# Editing a nanobody against a YtkA-like domain

The surface covered by this binder is a patch of strands, with adjoining loops and a short helical stretch, on a YtkA-like domain-containing protein from Planctomycetes bacterium Poly30. The binder is a 118-residue nanobody. All structures here are predicted, and every outcome reflects a model's scoring of the interface, with nothing measured.

Target sequence: MLLASGAAWLTGACSDSTDRTQGIRAALRFEPAPHVGTVHCTVALTDASGDLAACTDVELEATMNHAGMVPVFASAHPEGDGVFTSTLEFTMGGDWILFVRGKTDDGRAFETVSDVPGVRHLPKTAAPDSVPAPGPGE

Starting nanobody: EVQLVESGGGLVQAGGSLRLSCAASGSTSGSIIMRWYRQAPGKQRELVASIYNGGSTYYVDSVKGRFTISRDNAENTLYLQMNSLKPEDTAVYYCWDLVYRGGSTEYWGQGTQVTVSS

Residues are numbered sequentially along each chain, without an antibody numbering scheme. Every edit is to the binder, and each mutant is built from and compared with the best design so far. At first that is the starting nanobody, which the model cannot place on the target with confidence.

## The binder's three CDR loops

What does S104→V, in CDR3, do to the starting design?

Result: The mutant is less likely to bind, by the model. Valine removes a hydroxyl and adds a branched, nonpolar group, but neither design has a reliable pose, so no contact explains the decline.

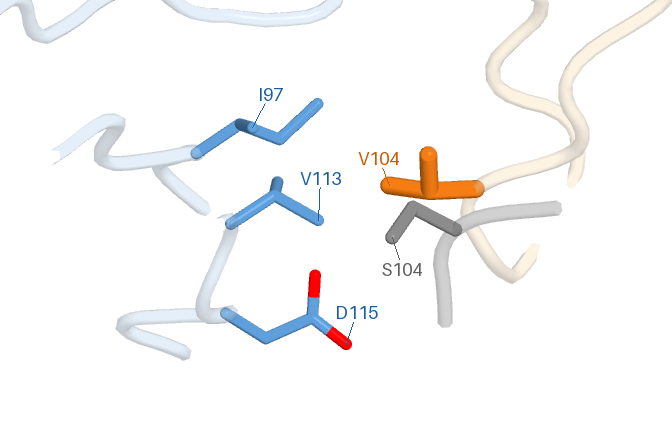
S104→V near target I97, V113 and D115, with the old side chain gray, the new one orange and target residues blue. Throughout, dashed lines are the polar contacts of just the one model drawn; the text follows the consensus of the predictions, so the two can differ.

How does S104→T fare at the same position?

Result: It is inferior by the score. Threonine keeps the hydroxyl and shares valine's branching, so branching may be unwelcome here. With the placement still uncertain, that is only a guess.

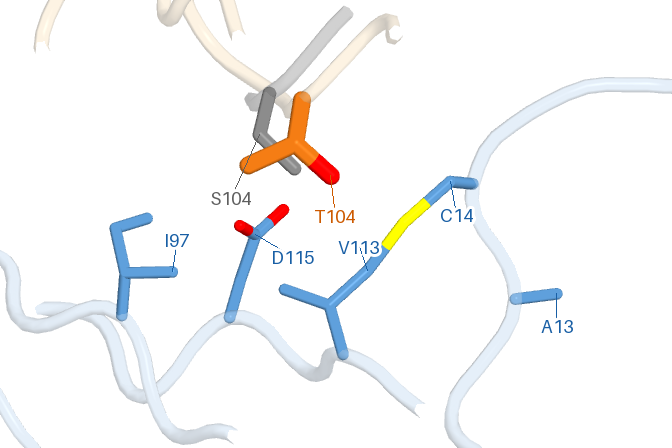
S104→T with target A13, C14, I97, V113 and D115.

What follows from the CDR3 pair W96→Y/Y100→I?

Result: By the model, binding becomes less likely. One aromatic side chain shrinks and another becomes aliphatic, but there is no dependable pose and no way to separate their effects.

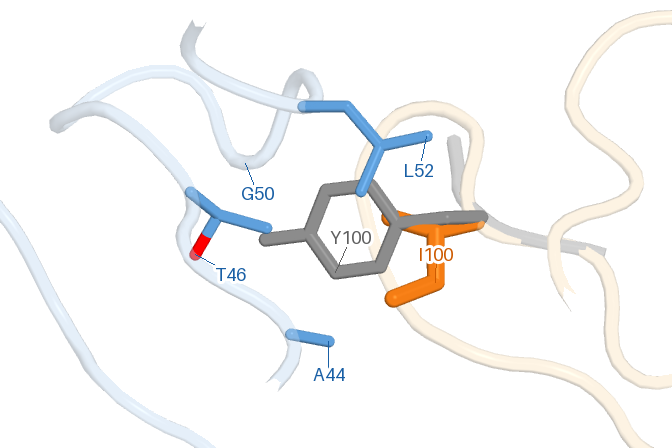
Y100→I near target A44, T46, G50 and L52, with the old binder laid onto the new pose.

What is the effect of R35→W, in CDR1?

Result: The score rates this mutant inferior. A flexible, positive side chain becomes a rigid, neutral one, and the binder's position remains too uncertain to say which property matters.

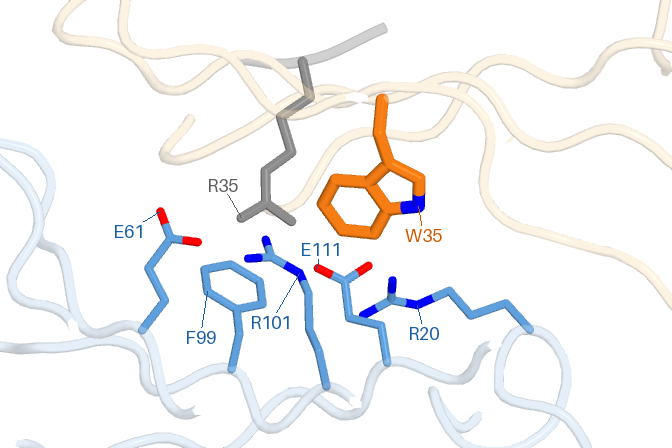
R35→W with target R20, E61, F99, R101 and E111.

How does the CDR2 edit N53→S compare?

Result: It is less likely to bind, by the model. Serine is polar like asparagine but has a shorter reach. Neither version settles on the target, leaving the cause unknown.

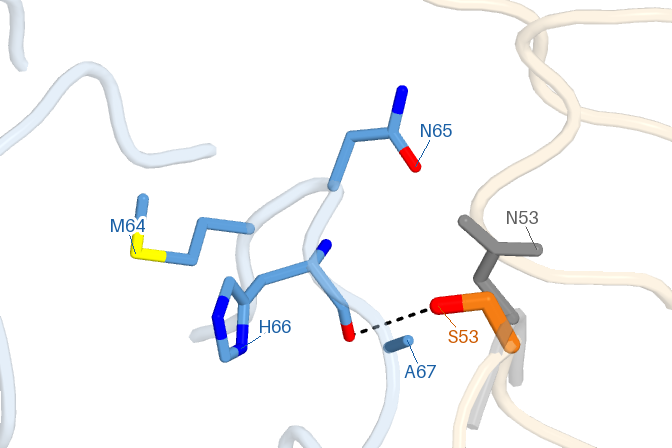
N53→S beside target M64, N65, H66 and A67.

What happens with R35→K, which keeps the positive charge?

Result: The mutant is inferior by the score, and the starting design remains the best design so far. Charge alone apparently does not substitute for arginine, though there are no trustworthy contacts to confirm this.

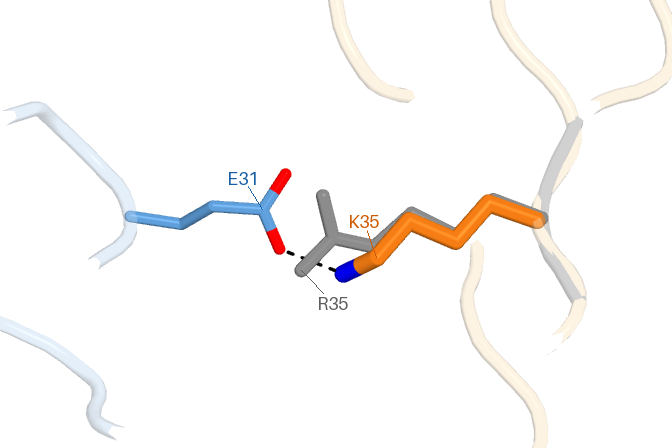
R35→K near target E31, with the old binder laid onto the new pose.

## CDR1, CDR3 and the target's I97 region

What comes of S29→F/G103→K, in CDR1 and CDR3?

Result: This mutant is more likely to bind, by the model, and both edits are carried forward. A confident pose appears. Binder F29 has no consistent target contact, while K103 only grazes target D115. Charge attraction or a change in loop shape could contribute, but these sparse contacts do not explain the gain or credit either edit.

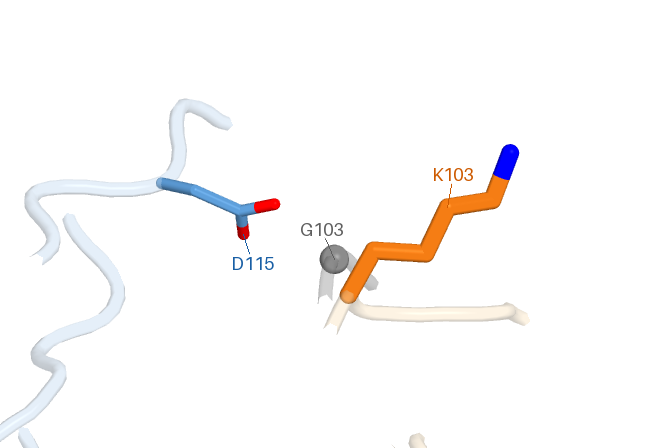
G103→K beside target D115.

What does L98→W do in CDR3?

Result: The model makes it far less likely to bind. Binder L98 rests against target I97, and with tryptophan the pose is no longer reliable. The large, rigid ring system probably does not fit the space that leucine occupies.

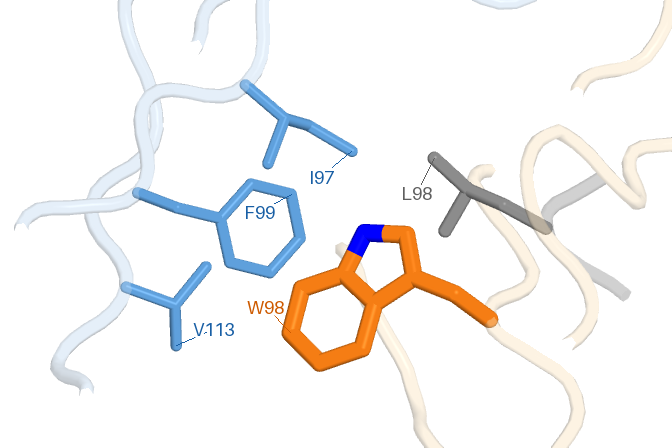
L98→W with target I97, F99 and V113.

How does the design respond to I32→V, in CDR1?

Result: It is superior by the score and becomes the best design so far. Binder I32 lies against target N65 and I97, and valine keeps both while adding M64. Elsewhere, binder Q44 gains a hydrogen bond to the backbone of target A109, and binder Y100 meets target D115. Removing one carbon may let the binder seat more closely.

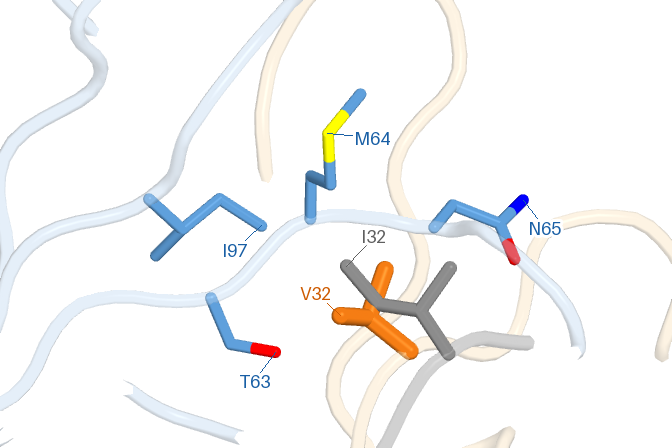
I32→V among target T63, M64, N65 and I97.

## The strand face around target E61, F73 and F99

What is the outcome of Y58→R, in CDR2?

Result: Binding is more likely, by the model, and the edit is kept. Arginine lies against target F73 as tyrosine does, and a positive group can interact favorably with an aromatic face. Binder L98 also gains target F99. However, binder V32 loses target M64, and binder R35 loses both target F99 and a salt bridge to E61, so the contacts only partly explain the result.

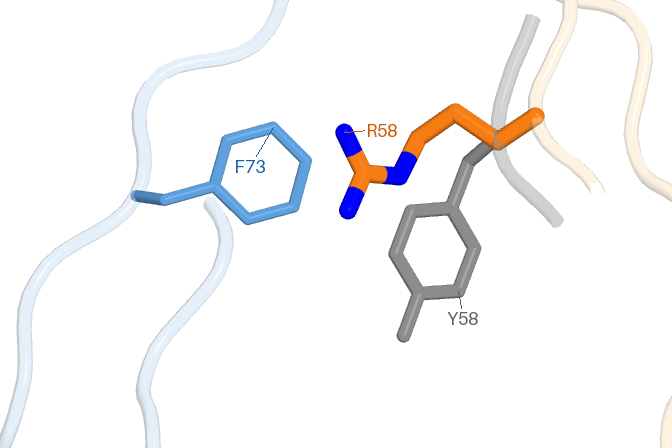
Y58→R beside target F73.

How does Y52→M/L98→E, spanning CDR2 and CDR3, perform?

Result: It is far inferior by the score. Before the edits, binder Y52 hydrogen-bonds to target E61 and packs against E61 and P71, while binder L98 contacts target I97 and F99. Afterward, the model cannot place the binder reliably. Methionine lacks the hydroxyl and glutamate brings charge to a hydrophobic patch, so either could be responsible.

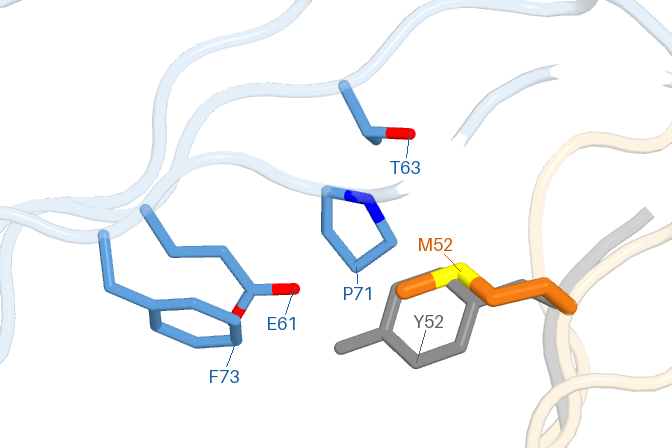
Y52→M near target E61, T63, P71 and F73, with the mutant laid onto the earlier design's pose.

What does R35→Q do to the best design so far?

Result: This mutant is much less likely to bind, by the model, and loses its confident pose. Binder R35 forms a salt bridge with target E111, despite lying near the positive R20 and R101. Neutral glutamine would ease that repulsion but cannot form the bridge. Since lysine and tryptophan also fall short in the starting design, arginine's particular combination of charge, reach and hydrogen bonding seems to matter.

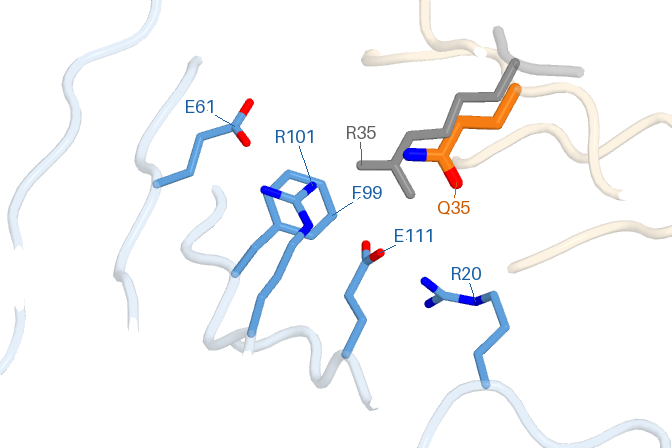
R35→Q among target R20, E61, F99, R101 and E111.

What about L98→V?

Result: The score finds it inferior. Leucine spans target I97 and F99, whereas the shorter valine reaches only I97. Binder Y100 also loses its hydrogen bond to target D95. Binder V32 regains target M64 and binder R35 regains its bridge to target E61, but these apparently do not compensate. Position 98 seems to need reach without tryptophan's bulk.

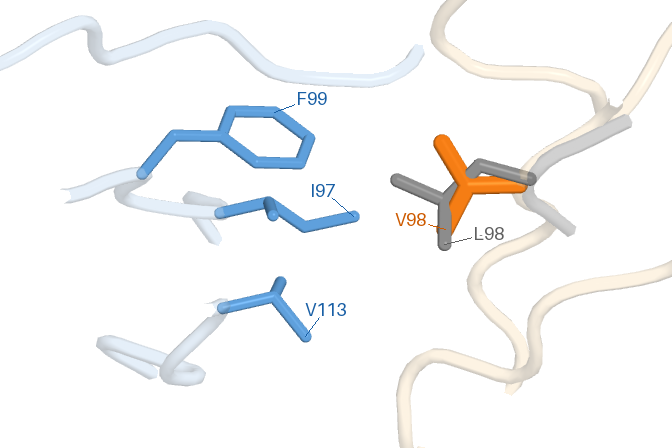
L98→V with target I97, F99 and V113.

How does R35→I/G54→R/Y100→R, one edit in each CDR, turn out?

Result: By the model, it is far less likely to bind, and no dependable pose remains. Isoleucine cannot replace binder R35's bridge to target E111. Binder G54, which only brushes target H66 and A67, gains a long side chain. Binder Y100 gives up the ring that packs against target D95, I97 and D115 and the hydroxyl that can bond to D95. Losing R35 may suffice, as the glutamine mutant suggests, so the other edits cannot be judged individually.

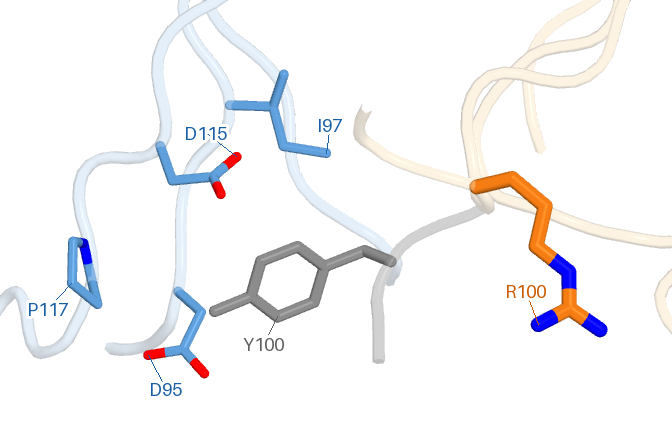
Y100→R near target D95, I97, D115 and P117, with the mutant laid onto the earlier design's pose.

## CDR2, CDR3 and the target loop from M64 to P71

What results from N53→T/S56→Y/L98→M, in CDR2 and CDR3?

Result: The mutant is superior by the score, and all three edits are carried forward. Binder T53 preserves asparagine's hydrogen bond to target N65. Where binder S56 just reaches target P71, tyrosine covers V70 and P71. Binder M98 keeps target F99 and exchanges I97 for V113.

Binder V32 also recovers target M64 and binder Y52 adds target T63, while binder Y100 loses its bond to target D95. Broader hydrophobic contact is a plausible cause, but no single edit can claim the gain.

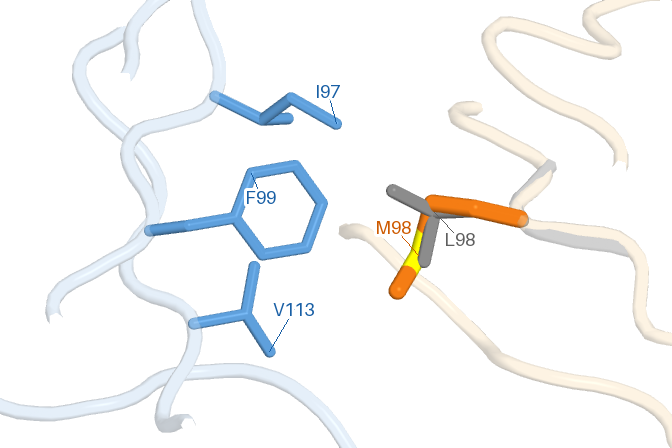
L98→M with target I97, F99 and V113.

What do V32→A/Y52→K/G102→A, spread over the three CDRs, do together?

Result: They make binding less likely, by the model. Binder A32 keeps target N65 but loses M64 and I97. Binder K52 gives up tyrosine's contacts with target E61 and T63, keeps P71, adds M69, and hydrogen-bonds to the backbone of M64 and H66. Binder A102 loses glycine's faint contact with target D115.

Elsewhere, binder R35, T53 and M98 gain target F99, A67 and I97 respectively, while binder I33 loses target T63. The losses at 32 and 52 may outweigh the gains, though the edits are not separated.

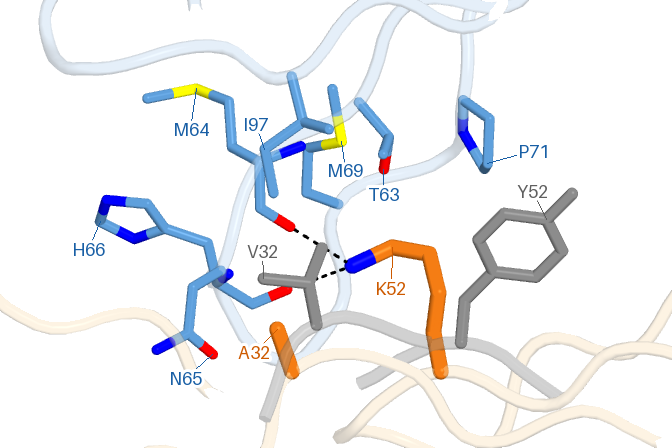
Y52→K and V32→A with target T63, M64, N65, H66, M69, P71 and I97.

What does Y56→F change in CDR2?

Result: The mutant is about as likely to bind, by the model, and the best design so far stays in place. Phenylalanine keeps target V70 and P71 and adds F73. The tyrosine hydroxyl therefore looks dispensable, and the extra contact brings no clear benefit.

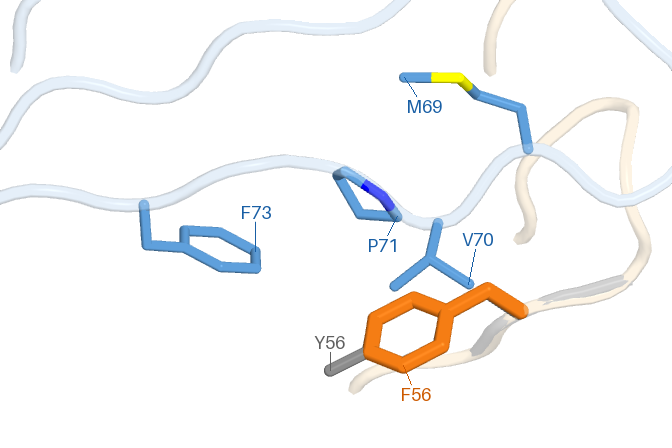
Y56→F beside target M69, V70, P71 and F73.

How does Y56→I/S104→Y, in CDR2 and CDR3, compare?

Result: It is roughly level by the score and is not adopted. Binder I56 keeps target V70 but loses P71. Binder S104 hydrogen-bonds to target D115 through its backbone and side chain. Tyrosine instead bonds to the backbone of target N65 and D95 and packs against target D95, W96 and I97.

Binder R35 regains target E61 and F99, and binder Y37 bonds to target E111. Meanwhile, binder V32 loses target M64 and I97, and binder Q44 loses its bond to target A109. These gains and losses may cancel.

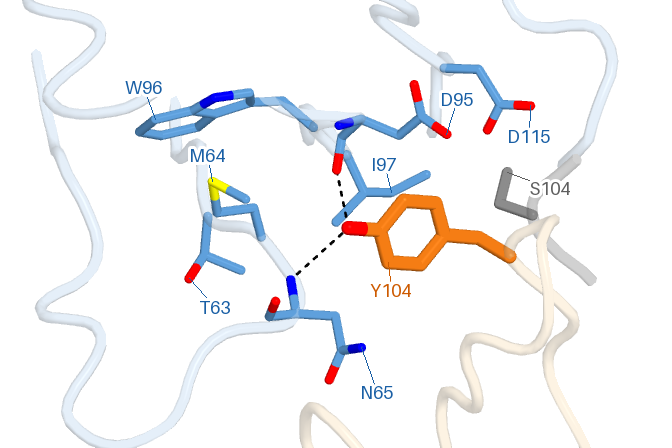
S104→Y with target T63, M64, N65, D95, W96, I97 and D115.

## The whole interface

The best design overall carries S29→F/I32→V/N53→T/S56→Y/Y58→R/L98→M/G103→K. It has a confident predicted interface and is far more likely to bind than the starting nanobody, by the model.

Final nanobody: EVQLVESGGGLVQAGGSLRLSCAASGSTFGSVIMRWYRQAPGKQRELVASIYTGGYTRYVDSVKGRFTISRDNAENTLYLQMNSLKPEDTAVYYCWDMVYRGKSTEYWGQGTQVTVSS

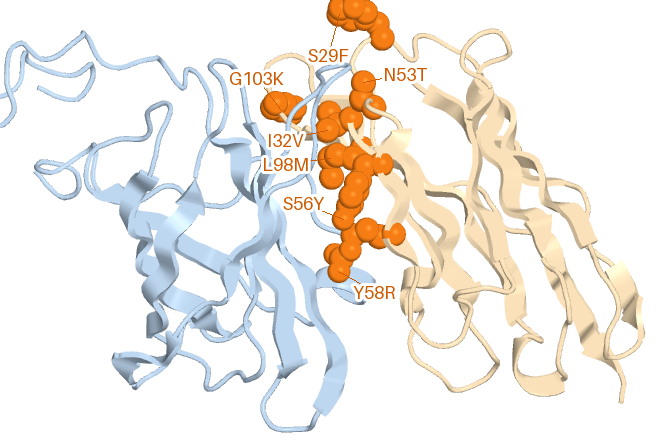
The final complex, with the target pale blue, the binder pale orange and side chains that differ from the start as orange spheres.

The predictions favor covering target I97, F99 and V113 with well-fitted hydrophobic side chains. Leucine or methionine suits binder 98, and valine suits 32. Binder I33, W96 and Y100 complete this cover.

Around that patch, they favor arginine at binder 35 to pair with target E111, tyrosine at 52 to meet E61, and arginine at 58 against F73. Either tyrosine or phenylalanine at 56 covers target V70 and P71, while binder T53 and S104 supply hydrogen bonds to target N65 and D115. In the final model, binder Y37, W96 and W108 also surround target R20, which forms a salt bridge with binder E106, though no mutant isolates these contributions.

The changes to avoid, by the model, are replacing binder R35 and making position 98 as bulky as tryptophan or as short as valine. Charge at 98, alanine at 32 and the loss of Y52 or Y100 also look unfavorable, but that evidence comes only from mutants with several edits.